# Mutational Analysis of a Minibinder against a *Ruegeria* GFA Family Protein

The target was a GFA family protein from an unclassified *Ruegeria*.

Target sequence: MEGRCLCGAVRYEVEPPVMSCVTCHCDSCRRQCAAPMTTYFAVRDGKWRWTGEAPKLFRSSPGVERSFCPTCGTPISFRSTAMSDVLHLYVATLLDPEALRPTLHVAFEEKLNWLELNDGLPHCIGPDYTKFQPLPEN

Starting binder sequence: GLRVDLEALRGLDDPDAPAMFPAVFPGILYERWMTDDPEEAARADELFDELVELFHGYRERRRRRRRR

Folding the sequences together gives this model.
Amino acid sequence: MEGRCLCGAVRYEVEPPVMSCVTCHCDSCRRQCAAPMTTYFAVRDGKWRWTGEAPKLFRSSPGVERSFCPTCGTPISFRSTAMSDVLHLYVATLLDPEALRPTLHVAFEEKLNWLELNDGLPHCIGPDYTKFQPLPEN
Amino acid sequence: GLRVDLEALRGLDDPDAPAMFPAVFPGILYERWMTDDPEEAARADELFDELVELFHGYRERRRRRRRR
Repeated sequence: MEGRCLCGAVRYEVEPPVMSCVTCHCDSCRRQCAAPMTTYFAVRDGKWRWTGEAPKLFRSSPGVERSFCPTCGTPISFRSTAMSDVLHLYVATLLDPEALRPTLHVAFEEKLNWLELNDGLPHCIGPDYTKFQPLPEN
Repeated sequence: GLRVDLEALRGLDDPDAPAMFPAVFPGILYERWMTDDPEEAARADELFDELVELFHGYRERRRRRRRR
């Protein structure tokens, strides 16, 4: 799977499978992406690489590092110090953003009330992940 | 297995770092789902429970800051 920023300067490649793909409603994700919500996927270090220019880094808090294209501003990724070997990339930056499907909504308690979604996916509120089912059981 | 550093979340008081919890919860659950090693499964369950406690502490501290 491949991705790029709006102008194409930042590019990346990801080796599937990814660890997770979720739609997040939290305030920080909305601000980073200037959007009512955003979908991101998680990939282990060693399973992704920059194939164009690397994005610029911004430490938005002691525990979170975010990235964006320094030319066009496109948000690319974030990383948590709690999971230092995992990168989260925004699905909207994939060359084919339909190649991954989110499996749940997270931080649903922060969802904007005017946003209406009918995708049938489970809603995780706070720490309640009892509906988390990343893959079907065989 | 997954490298999770819960000490990085302990005492976290930054109101602008809410992405950490919704990023880490699915990562722990993915590892729990993928492992067939009983010791890794038990560790993932323990990490999940600790993360729940850290989340409650973080939200309580954030609520107090917003009131002030």

All structures and binding outcomes described here were predicted by computation, and none was measured.

## 1. G1->D and A8->P

There was reason to expect that G1->D and A8->P together would make binding neither stronger nor weaker. Both lay in the binder's opening loop. Position 1 only grazed target R44 either way, and proline rested against target T81 as alanine had. The starting design remained the baseline.

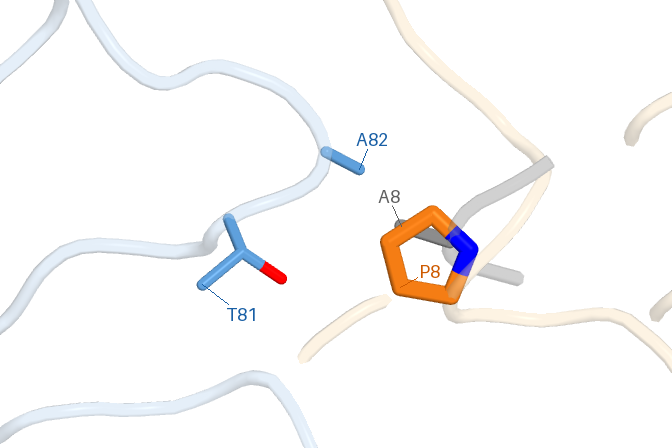
A8->P beside target T81 and A82, with the old side chain in gray, the new one in orange and target residues in blue. The close-ups each come from a single predicted structure, whose polar contacts are dashed; the text follows the consensus of the predictions, so the two can differ.

## 2. P22->R

Should the binder carry P22->R, its affinity was predicted to fall. In helix 1, proline had touched target C24 and V106 and made a backbone hydrogen bond to Y40. Arginine kept V106, reached A107 and formed salt bridges with target E109 and E110, but lost C24 and Y40. Charge pairing apparently did not compensate for the fit of a compact, nonpolar residue, and the mutant was discarded.

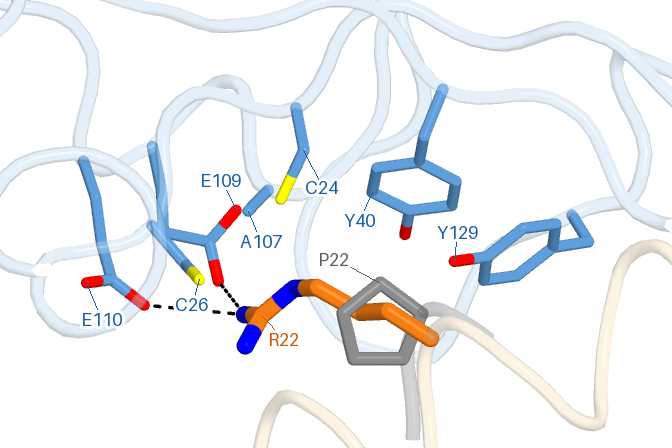
P22->R with target C24, Y40, A107, E109 and E110.

## 3. M20->K and P22->Q

The computed expectation was that M20->K with P22->Q would greatly weaken binding. The mutant could not be placed reliably on the target and was dropped. Methionine had covered target G63 and V64, and proline C24 and V106. Polar side chains may have suited these largely nonpolar patches poorly, although neither mutation could be blamed individually.

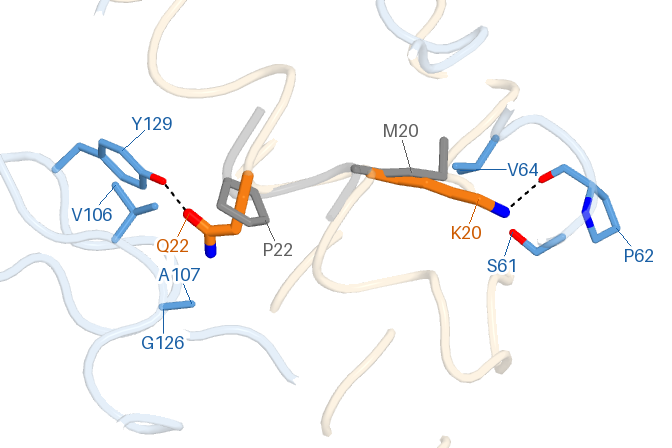
P22->Q and M20->K with target V64, V106 and A107.

## 4. W33->V

Once W33->V was made, the binder was predicted to grip more loosely than the baseline. Both side chains at this helix 1 position touched target P134, but the backbone hydrogen bond from binder P22 to target Y40 disappeared, despite gains elsewhere. Aromatic rings stack well against proline, so valine plausibly offered a poorer surface. Tryptophan was retained.

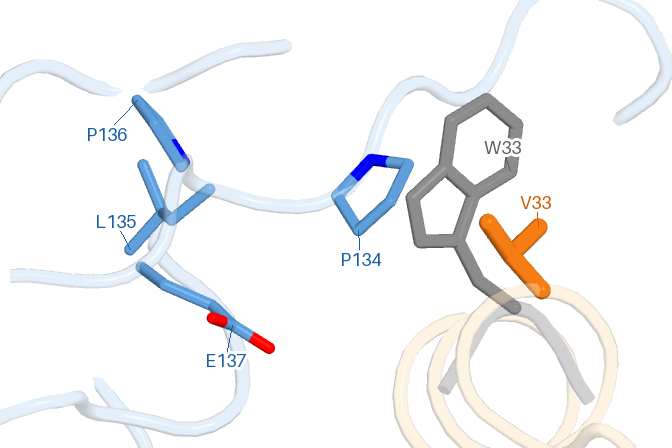
W33->V beside target P134 and its neighbors.

## 5. A19->Q and P22->V

There was reason to expect stronger binding from A19->Q with P22->V. Alanine had scarcely reached the target, whereas glutamine lay against target C26, C29 and F78 and hydrogen-bonded to R66. Valine gave up target C24 and Y40, kept V106 and added G126 and P127. Filling space with a longer polar residue while keeping position 22 compact and nonpolar may explain the gain, though the contributions were not separated. This mutant became the baseline.

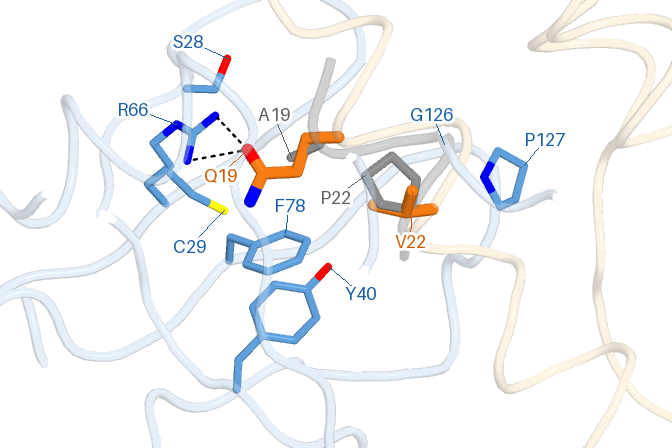
P22->V and A19->Q with target C29, R66, F78, G126 and P127.

## 6. D5->N, P26->A and R59->F

With D5->N, P26->A and R59->F, the binder's predicted affinity fell sharply. No dependable complex emerged, and the baseline stood. D5 had bonded to target A82 backbone to backbone, P26 in helix 1 had sat against target M19 and A42, and R59 in helix 2 had lain near target E109. Lost packing or lost charge could each have been responsible.

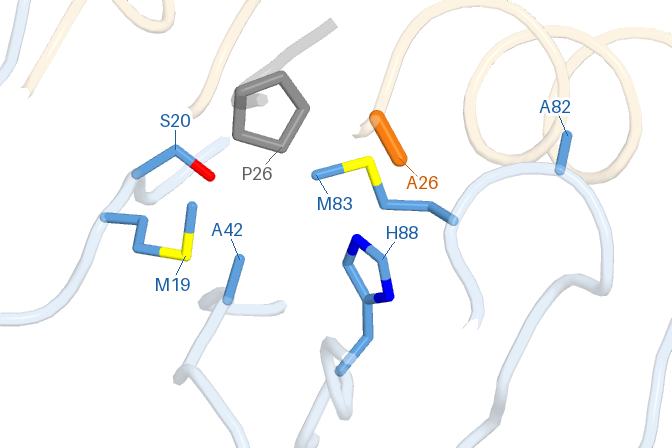
P26->A, overlaid on the earlier design's pose, with target M19 and A42.

## 7. F25->M and R59->L

The prediction was that F25->M with R59->L would weaken binding severely. This mutant also lacked a credible binding arrangement and was set aside. F25 in helix 1 had nestled among target L104, P127 and Y129, surroundings that might suit a rigid ring better than flexible methionine. The simultaneous removal of arginine left that explanation unconfirmed.

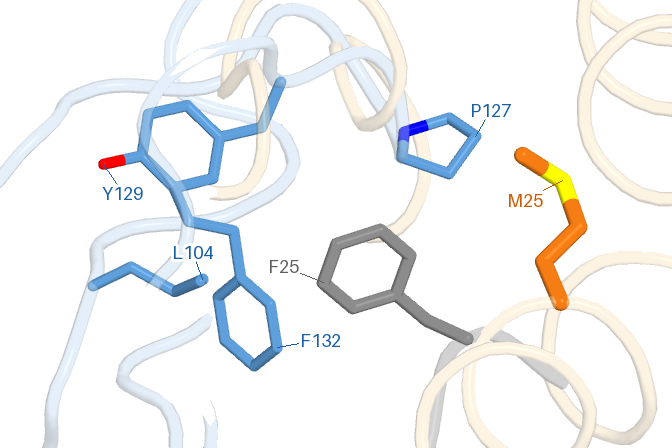
F25->M, overlaid on the earlier design's pose, with target L104, P127 and Y129.

## 8. F21->Y and F55->Y

Once F21->Y and F55->Y were introduced, the modelled grip was looser than the baseline's. Both phenylalanines had touched target P127, with F55 in helix 2 also covering I125 and G126. Y21 held no consistent contact, while Y55 kept I125 and hydrogen-bonded to target E109 and E110. The binder shifted, and its D16 lost hydrogen bonds to target S28 and S61. The added hydroxyls seemed to trade nonpolar packing for less useful polar contacts, and neither was kept.

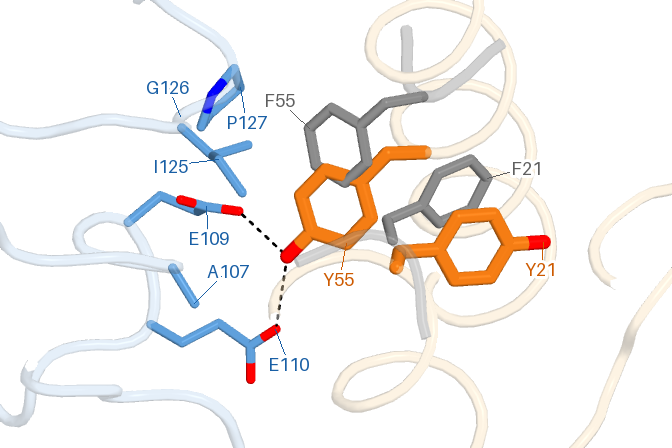
F55->Y and F21->Y with target E109, E110, I125 and P127.

## 9. R59->A

There was reason to expect that R59->A alone would make binding much weaker. The mutant had no trustworthy placement, so arginine stayed. Its marginal contacts with target E109 and I125 did not explain so large an effect, although attraction to the acidic E109 and E110 region may have mattered. Losing arginine might therefore also have accounted for mutants 6 and 7.

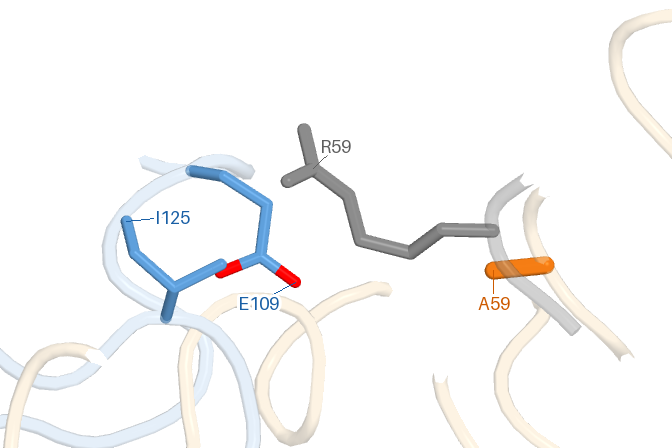
R59->A, overlaid on the earlier design's pose, with target E109 and I125.

## 10. D14->N and V24->W

Should the binder carry D14->N and V24->W, its affinity was expected to decline. In the loop, asparagine preserved the hydrogen bond to target S61 but not that to the G63 backbone. In helix 1, tryptophan met the same target residues as valine, A82 and M83, while binder D5 lost its packing against A82. The lost bond or crowding by the large ring could have been the cause. The baseline was unchanged.

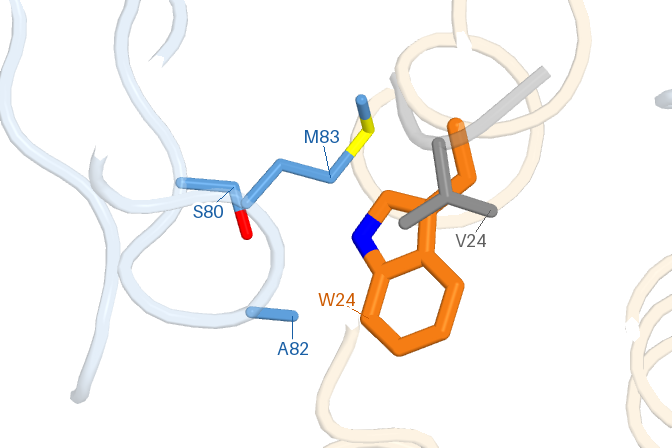
V24->W with target S80, A82 and M83.

## 11. M20->E, A23->V and W33->A

The combination of M20->E, A23->V and W33->A was forecast to weaken binding greatly. Glutamate placed a charge against target G63 and V64, and alanine offered P134 only a methyl group. Valine at position 23 touched target Y40, F78 and H88, but the backbone hydrogen bond to H88 was lost. Any of these changes could have been costly, and none was carried forward.

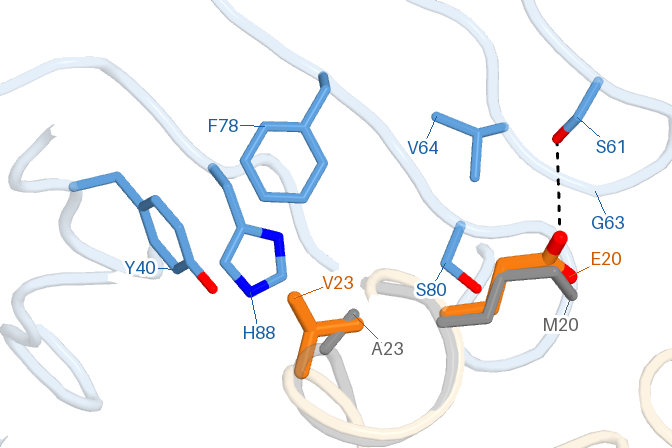
M20->E and A23->V with target Y40, G63, V64, F78 and H88.

## 12. L29->I and F55->L

After L29->I and F55->L, the binder was predicted to hold the target far more loosely. Isoleucine in helix 1 still met target F132, but leucine at position 55 lost G126 and P127 and only brushed I125. Binder F25 also parted from target P127. Uncovering this loop seemed the likelier cause, and a salt bridge from binder R59 to target E109 did not offset the loss. The mutant was rejected.

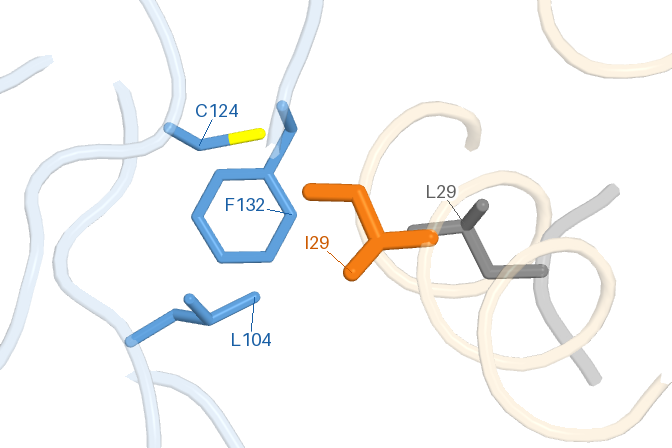
L29->I with target L104, C124 and F132.

## 13. W33->H

There was reason to expect that W33->H would strengthen binding. Histidine kept the contact with target P134, while binder A23, P26 and H56 gained packing against target H88, V22 and P127, respectively. Considered alongside valine and alanine here, this suggested that a flat ring suited the proline and that a smaller ring let the helix seat better. The mutant became the baseline.

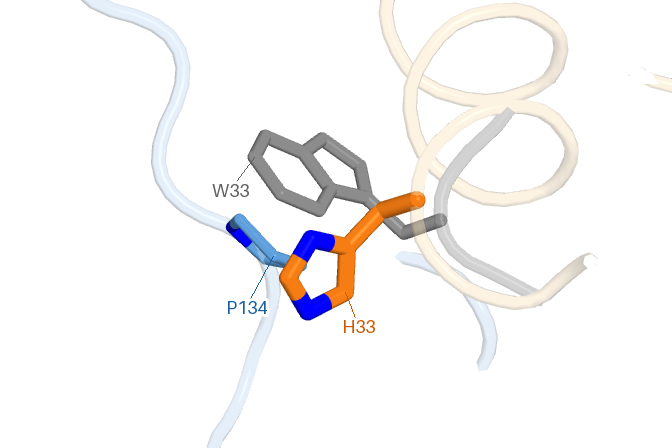
W33->H beside target P134.

## 14. A8->P and A23->I

With A8->P and A23->I in place, computed affinity dropped steeply. Proline still touched target T81. Isoleucine added target Y40 and S80 to alanine's F78 and H88, yet binder D5 and L9 lost packing against target A82, and D14 lost its bond to S61. Since A8->P had been tolerated in mutant 1, the branched side chain at position 23 was the likelier cause, perhaps by wedging the surfaces apart. Neither mutation was adopted.

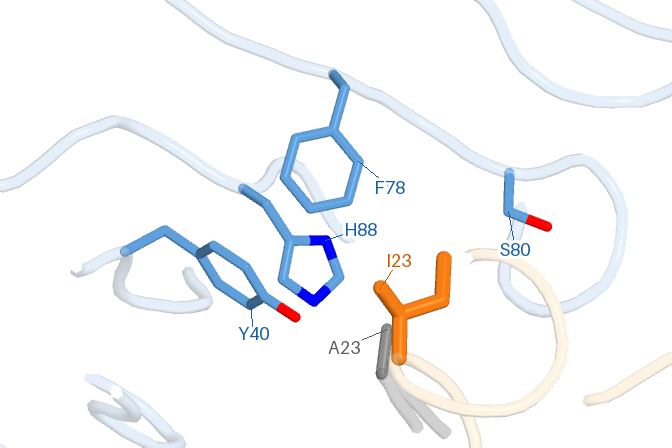
A23->I with target Y40, F78, S80 and H88.

## 15. R3->N, P18->M and V52->A

The expectation from modelling was that R3->N, P18->M and V52->A would together strengthen binding. Asparagine hydrogen-bonded to target D85, which arginine had only skimmed. Methionine in helix 1 extended against target C26, A107 and E110, where proline had made little contact. Alanine in helix 2 largely withdrew from target P127, while binder R59 regained its salt bridge with E109. Better reach at positions 3 and 18 may have helped, but no mutation was isolated. All three entered the baseline.

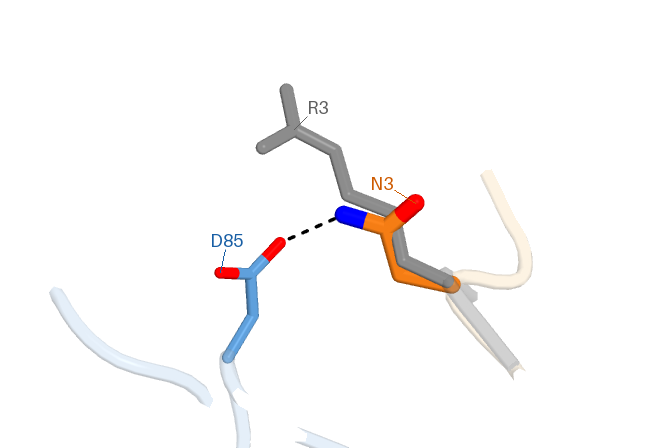
R3->N beside target D85.

## 16. L9->N, D16->H and V22->A

Once L9->N, D16->H and V22->A were made, the predicted grip was far looser than the baseline's. D16 in the loop had hydrogen-bonded to target S28, S60 and S61 and formed a salt bridge with R66, whereas histidine retained only S61. Asparagine lost leucine's packing against target A82, and alanine lost A107 while gaining a backbone bond to Y40. Dismantling the aspartate network was a plausible main cause, though not a proven one. The baseline was kept.

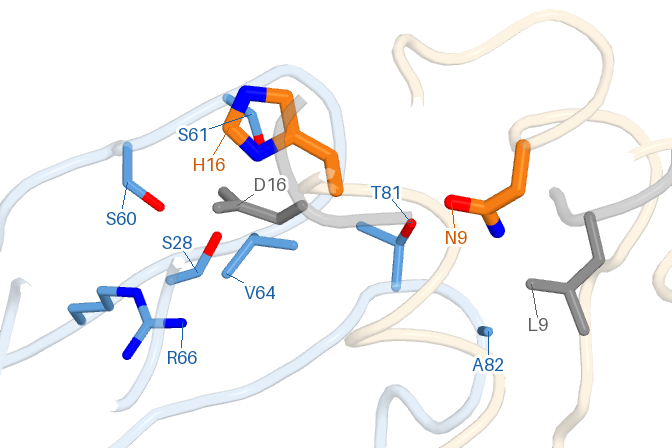
D16->H and L9->N with target S28, S60, S61, R66 and A82.

## What the predictions favored

The best design was mutant 15, which carried R3->N, P18->M, A19->Q, P22->V, W33->H and V52->A. It was predicted to bind far better than the starting design, with a confidently modelled interface.

Final binder sequence: GLNVDLEALRGLDDPDAMQMFVAVFPGILYERHMTDDPEEAARADELFDELAELFHGYRERRRRRRRR

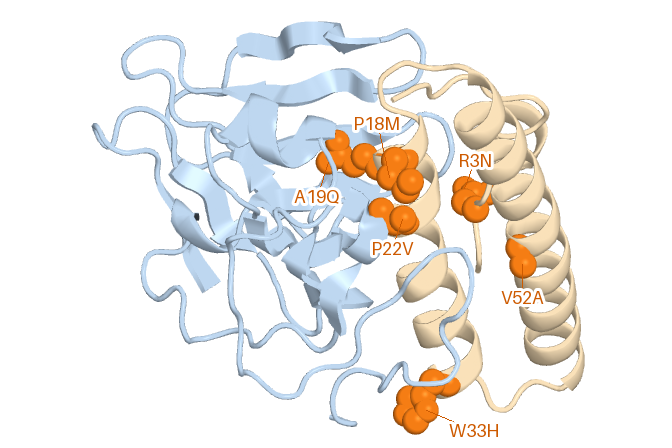
The final complex, with the target in pale blue, the binder in pale orange and side chains differing from the start as orange spheres.

The predictions favored a largely nonpolar helix 1 face: binder M20 over target G63 and V64, a compact valine at position 22 against V106 and A107, and a small alanine at position 23 against F78 and H88. Binder F25, P26, L29 and F55 covered the target's P127, Y129 and F132 region, and a small aromatic ring at position 33 suited P134. Longer side chains at positions 18 and 19, methionine and glutamine, filled space around target C26.

Favored polar contacts included binder N3 with target D85, D14 with S61 and G63, D16 with the serines and R66, and R59 with E109. Single mutations argued most directly against removing R59 or placing arginine at position 22 or valine at position 33. With less certainty, the combined mutants argued against charge at position 20, branching at 23, bulk at 24, and replacing the aspartates at 14 and 16 or the phenylalanines at 21, 25 and 55. Additional contacts were not sufficient in themselves, since several mutants gained them locally while predicted binding weakened.